The binder covers an exposed strand of a DUF4261 domain-containing protein from Gammaproteobacteria, along with the helices and loops beside it. The strand offers backbone hydrogen bonds and a run of methionine and aromatic side chains that ends in charged residues.

Target sequence: MTMLFYGFDKYEVEGVAGVWMRTYGAQAYGLPDFAALAEGHHEGERYSGVFNNILAYLRQSGAAMAAGHTMQIGETTYMKLREPAENEYYLQGPGTTLVAELIESDQVNH

Starting minibinder, 94 residues: SLFDLDSENGGKKVYVFDLLVIIKNAEKFFKSLFLGEGEFELESEEYEELKEEVKKFPEEERKENYEEGLDAIKLIKSAGRPENIPEYLIIIEN

All structures and binding effects here are predictions, not measurements, and may be mistaken.

At the start, the binder's second strand, E87 to N94, pairs with target residues T2 to F8. Binder F30, F34, A72 and I91 gather around target F5, while a loop carrying binder L5 reaches target N53, I54 and I73. Each round makes substitutions in the baseline, the best design so far.

Round 1 makes E87->D/Y88->E. Both original residues hydrogen-bond through their backbones to target F8, which Y88 also leans on, and E87 lies near the like charge of target D9. After the change, predicted affinity is about the same. Both backbone bonds survive, suggesting that strand pairing matters more here than the tyrosine ring. The baseline stays.

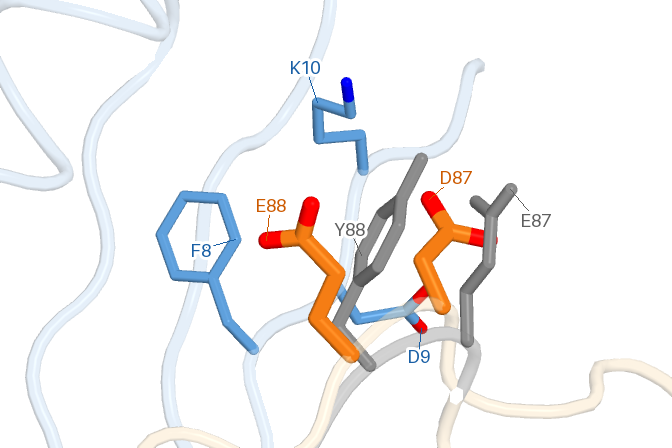
E87->D/Y88->E near target F8, D9 and K10, with old side chains gray, new ones orange and target residues blue. Here and below, any dashes link polar atoms that lie close in one sampled model; the description keeps to bonds found in a majority of the models.

Round 2 tries L2->F/N65->M. Loop residue L2 grazes target Y57 and Q72; N65, in the third helix, touches target M3 and hydrogen-bonds to its backbone. The pair is predicted to render the binder less potent. The phenylalanine settles against target Y57 and the methionine against M1 and M3, but methionine cannot keep the hydrogen bond, and binder L5 leaves target N53 and I54. Either loss could be responsible.

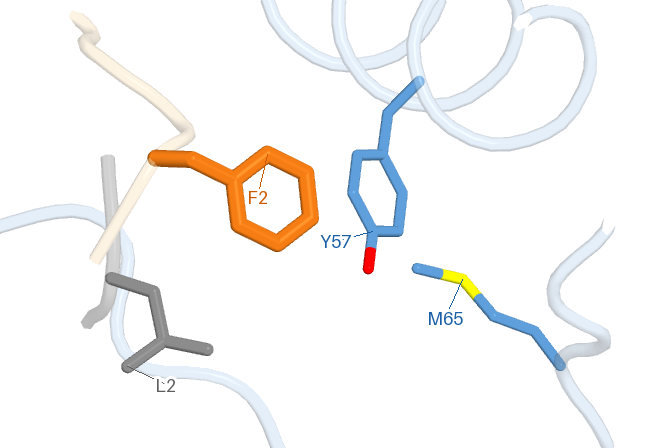
L2->F near target Y57 and M65, with the old binder laid onto the new pose.

Round 3 brings Y88->N/I92->V to the strand. Y88 pairs with target F8, while I92 pairs with target L4 and touches Y6 and N52. Under these substitutions, modelled affinity hardly moves. Both positions lose their pairing, and binder L5 loses contacts too. New contacts from the binder's N-terminus to target T70 and Y78 may compensate.

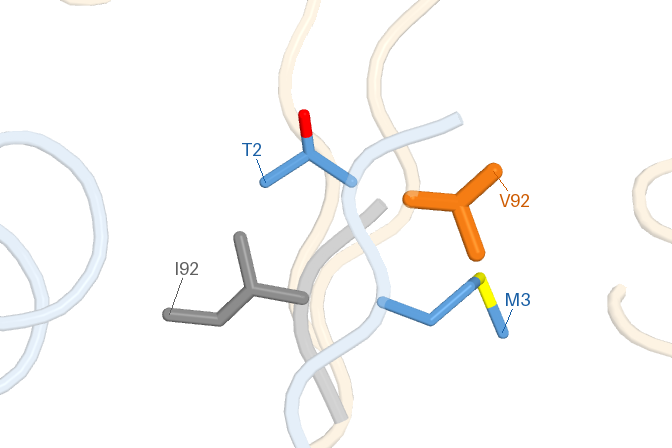
I92->V near target T2 and M3, with the old binder laid onto the new pose.

Round 4 tests R81->H/E93->D. Loop residue R81 forms a salt bridge with target D9 and touches Y11; strand residue E93 rests on target M3. Afterward, computed affinity is essentially unchanged. The packing persists without the salt bridge, so that bridge may be dispensable, or offset by new contacts with target M1 and A56.

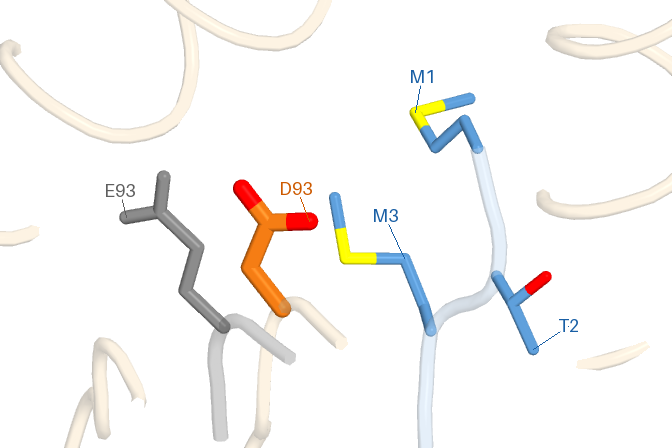
E93->D beside target M1, T2 and M3.

Round 5 makes L5->Y/P86->Y, both in loops. L5 nestles among target N53, I54 and I73, and P86 lies against target Y24. The model rates this binder less potent than the baseline. Neither tyrosine finds a firm contact, and binder D6 loses its salt bridge to target R46. The rings may be too bulky for these sites.

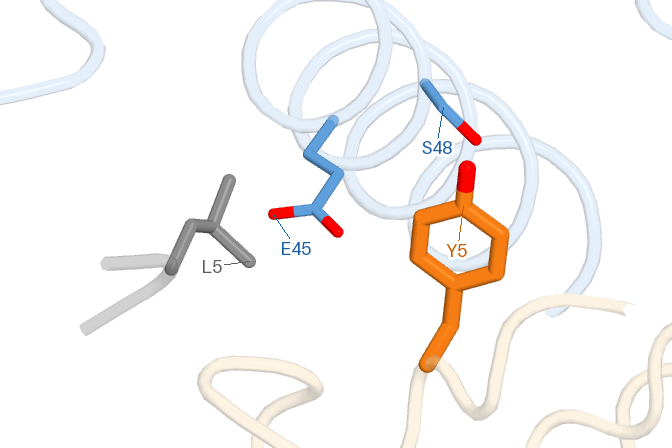
L5->Y with target E45 and S48, the old binder laid onto the new pose.

Round 6 tries N84->R/I90->V. Loop residue N84 has no lasting contact, while I90 pairs with target Y6 and touches both Y6 and F8. Predicted affinity moves upward, and this becomes the baseline. R84 forms a salt bridge with target D9, and V90 keeps its hold on target Y6. The added charge pair, a better-fitting strand residue, or both could explain the gain.

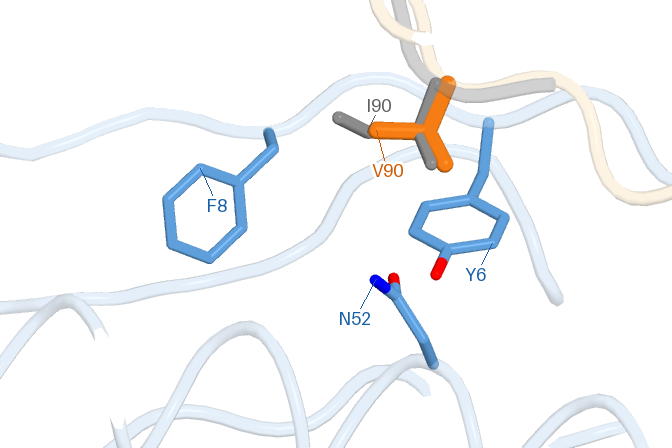
I90->V among target Y6, F8 and N52.

Round 7 tests E61->K/E87->M. Helix residue E61 brushes target M1; E87 makes backbone hydrogen bonds to target F8 and D9. After the change, expected affinity is lower. K61 remains peripheral, while M87 gives up those bonds and lies against target F5 and Y6. Removing a like charge near target D9 sounds helpful, but an apparent shift of the strand may outweigh it.

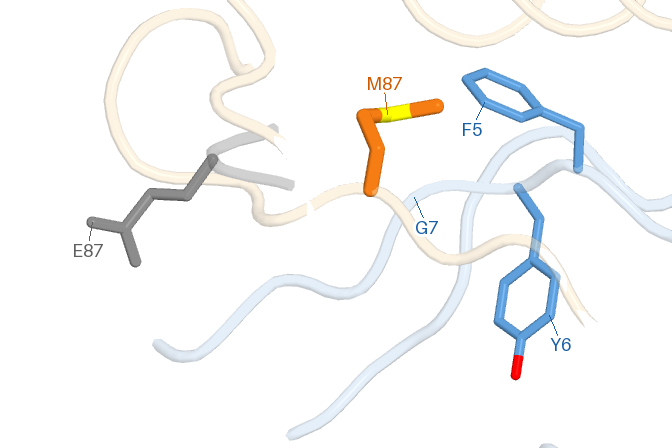
E87->M near target F5, Y6 and G7, with the old binder laid onto the new pose.

Round 8 makes Y15->F/V90->I. Y15, in the first strand, has no stable target contact, and V90 pairs with target Y6. These substitutions are predicted to leave the binder less potent. F15 stays uninvolved, while I90 loses the pairing and only skims target L4 and F5. Valine may fit better, though isoleucine paired in the starting design and an indirect effect of F15 is possible.

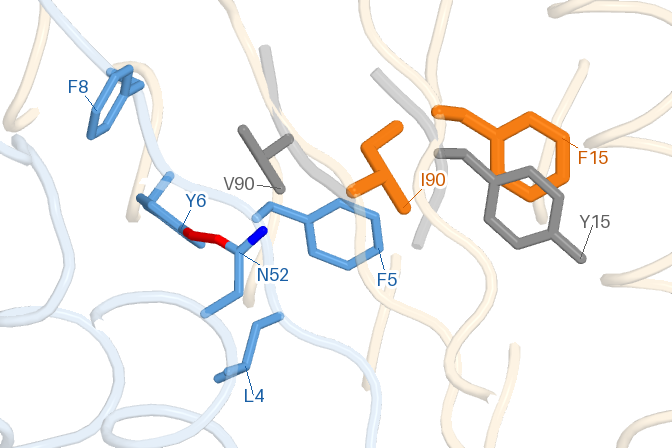
Y15->F/V90->I with target L4, F5, Y6, F8 and N52.

Round 9 tries K12->R/N94->D. Loop residue K12 and terminal N94 both touch target A56, and N94 pairs with target T2. Modelled affinity stays about level. R12 still reaches target A56, whereas D94 retains only the backbone pairing, hinting that its other contacts contribute little.

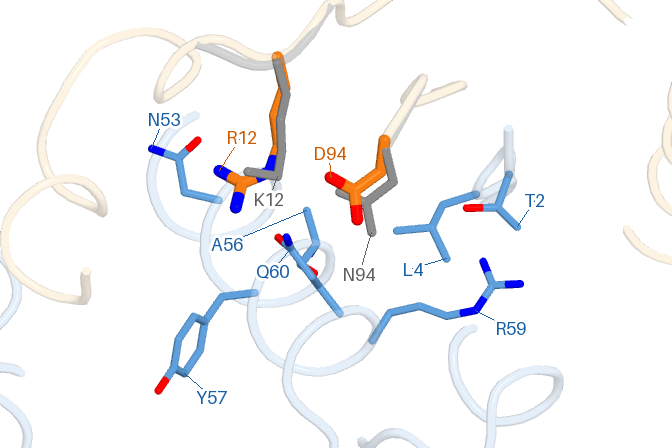
K12->R/N94->D with target T2, N53, A56 and their neighbors.

Round 10 tests L5->V/I91->L. L5 sits against target N53, I54 and I73, and strand residue I91 against target F5. After this pair, predicted affinity is far lower. V5 holds only target I73, and binder D6 loses its bridge to target R46. L91 leaves target F5 for L4 and A56. A loosened loop and a rearranged strand may both contribute.

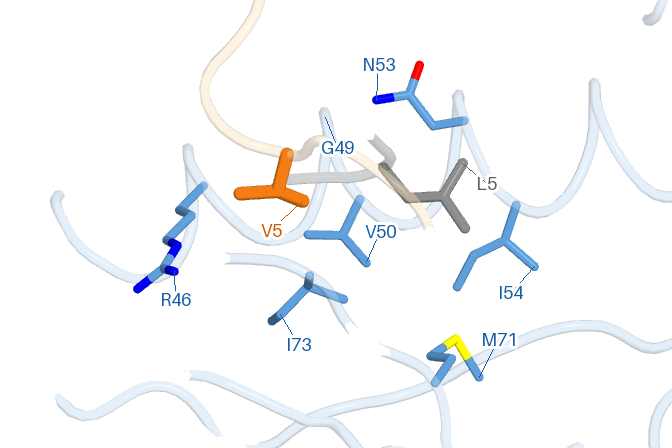
L5->V with target R46, N53, I54, I73 and their neighbors.

Round 11 makes R84->G/V90->A, replacing the binder residues that bridge to target D9 and pair with target Y6. The resulting binder is expected to be less potent. Both interactions vanish, leaving glancing contacts. Glycine has no charge to offer, and alanine favors strands less than valine does, so either could account for the decline.

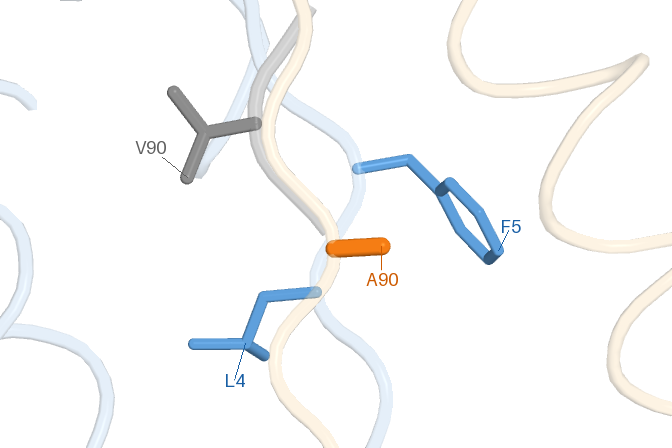
V90->A near target L4 and F5, with the old binder laid onto the new pose.

Round 12 tries L75->H/I91->L. L75, in the third helix, covers target G25, Q27 and A28, while I91 touches target F5. Computed affinity moves downward. H75 loses target G25, and L91 again abandons target F5, touching A56 instead. The repeat casts suspicion on L91, although a polar histidine may also suit its patch poorly.

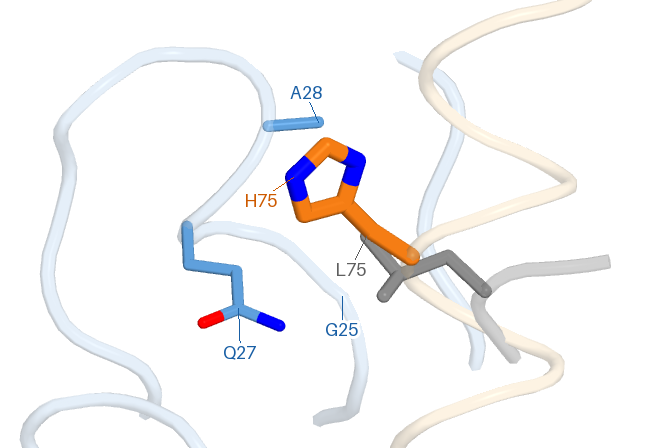
L75->H against target G25, Q27 and A28.

Round 13 tests L75->V/G80->S. L75 covers that same patch, and loop residue G80 just reaches target Y24. After these substitutions, predicted affinity is higher, and both join the baseline. V75 retains leucine's partners and S80 remains marginal. Elsewhere, binder V14 meets target N52 and binder F34 regains target M3. A smaller nonpolar side chain may let the binder settle better, but the local contacts do not establish why.

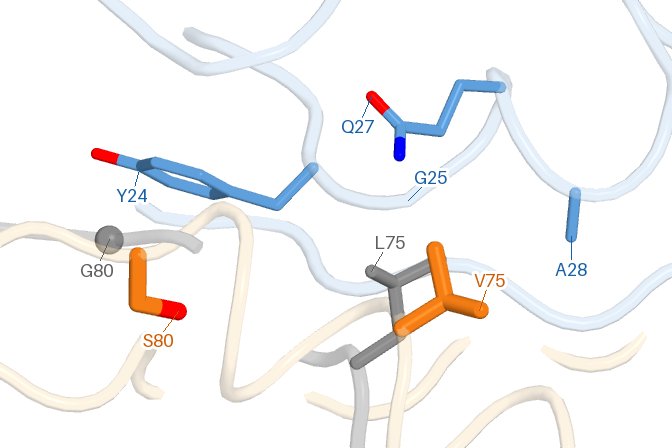
L75->V/G80->S beside target Y24, G25, Q27 and A28.

Round 14 makes S7->K/E93->I. Loop residue S7 lightly touches target N53, and E93 rests on target M3. The pair is predicted to render the binder more potent, giving a new baseline. K7 makes a backbone hydrogen bond to target N53, which binder K12 now also engages. I93 spans target M1 and M3, and plausibly suits these greasy methionines better than glutamate or aspartate. Either substitution could supply the gain.

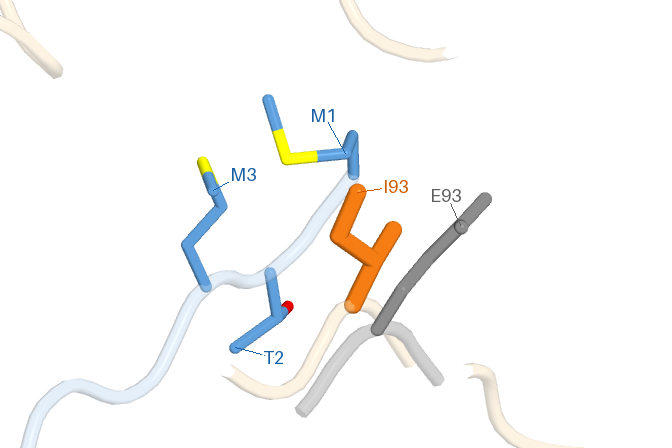
E93->I beside target M1, T2 and M3.

Round 15 tries E64->K/Y88->F. Helix residue E64 has no persistent target contact; Y88 pairs with and leans on target F8. Under this change, modelled affinity barely moves. K64 finds no partner and F88 preserves the tyrosine's contacts, so the hydroxyl appears unnecessary.

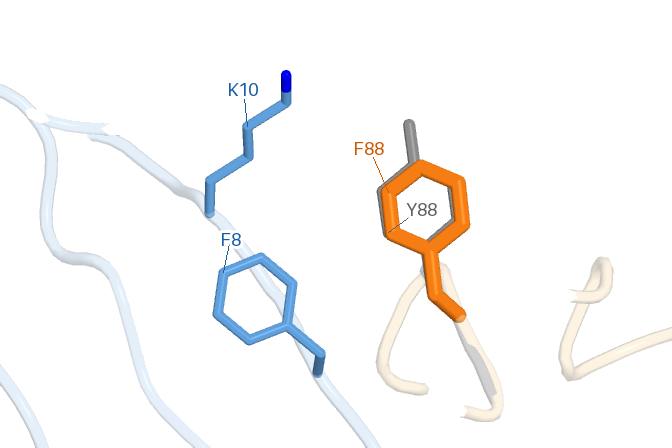
Y88->F near target F8 and K10.

Round 16 tests E64->K/I85->L. E64 is outside the interface, and loop residue I85 only grazes target D9. Afterward, expected affinity is much the same. The replacements are equally peripheral, which probably explains the lack of effect, even though binder A79 slips off target Y24.

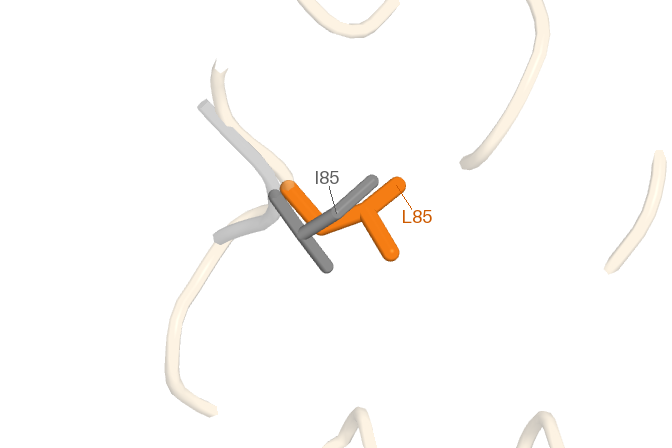
I85->L, with no target residue close enough to draw.

Round 17 makes V75->T/I85->S. V75 lies over target G25, Q27 and A28, with I85 at the fringe of target D9. The model makes this binder less potent than the baseline. Both positions keep their partners, so contacts explain little, although binder P86 loses target D9. Each substitution adds a hydroxyl, which may be costly where a nonpolar group was sheltered from water.

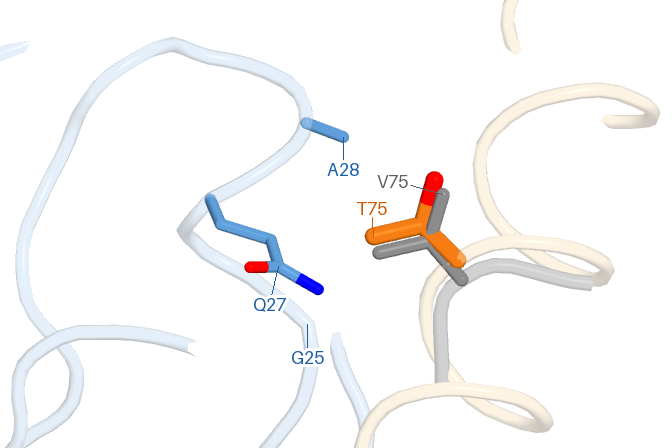
V75->T against target G25, Q27 and A28.

Round 18 tries A72->I/L89->I. A72, in the third helix, touches target F5, while strand residue L89 skims target F5 and Y6. Predicted affinity moves sharply downward. I72 reaches target Y29 as well as F5, and I89 stays marginal. The contacts alone do not explain so large a drop; isoleucine may crowd a space suited to alanine.

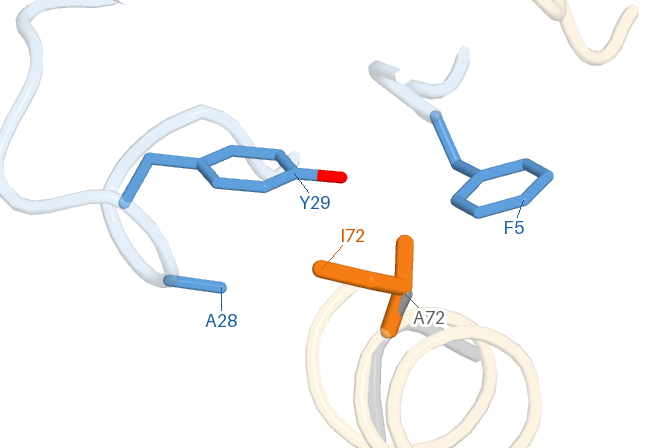
A72->I among target F5, A28 and Y29.

The best design is the baseline from round 14, carrying S7->K/L75->V/G80->S/N84->R/I90->V/E93->I. It is predicted to bind far better than the start, with a confidently modelled interface.

Final sequence: SLFDLDKENGGKKVYVFDLLVIIKNAEKFFKSLFLGEGEFELESEEYEELKEEVKKFPEEERKENYEEGLDAIKVIKSASRPERIPEYLVIIIN

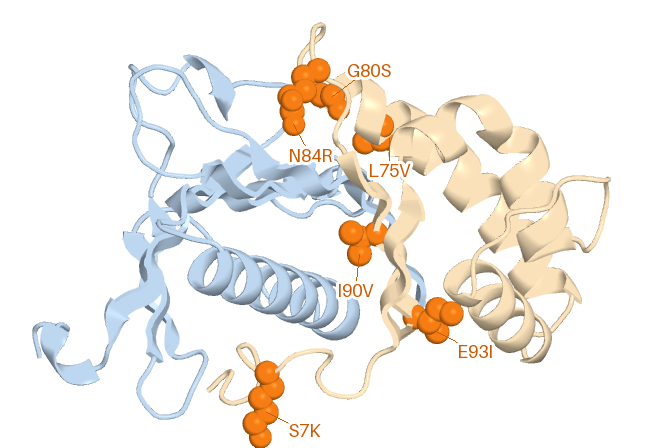
The final complex, with the target pale blue, the binder pale orange and side chains that differ from the start as orange spheres.

For this target, the predictions favor a binder strand whose positions 87, 88, 90, 92 and 94 pair with the backbone of target F8, Y6, L4 and T2. Along it, they prefer valine at 90, isoleucine at 91 against target F5, and a nonpolar residue at 93 against target M1 and M3. Binder F30, F34 and a small A72 complete the cluster around target F5.

Beside the strand, the favored binder has leucine at 5 against target N53, I54 and I73, with lysines at 7 and 12 near target N53. It places a compact nonpolar side chain at 75, and forms salt bridges from binder D6 to target R46 and from binder R84 to target D9. Binder positions 64 and 88 appear tolerant.

Because the substitutions come in pairs, these individual preferences remain inferences. With that caution, the predictions argue against tyrosine or valine at binder position 5, extra bulk at 72, polar residues at 75, glycine at 84, methionine at 87, alanine or isoleucine at 90, and leucine at 91.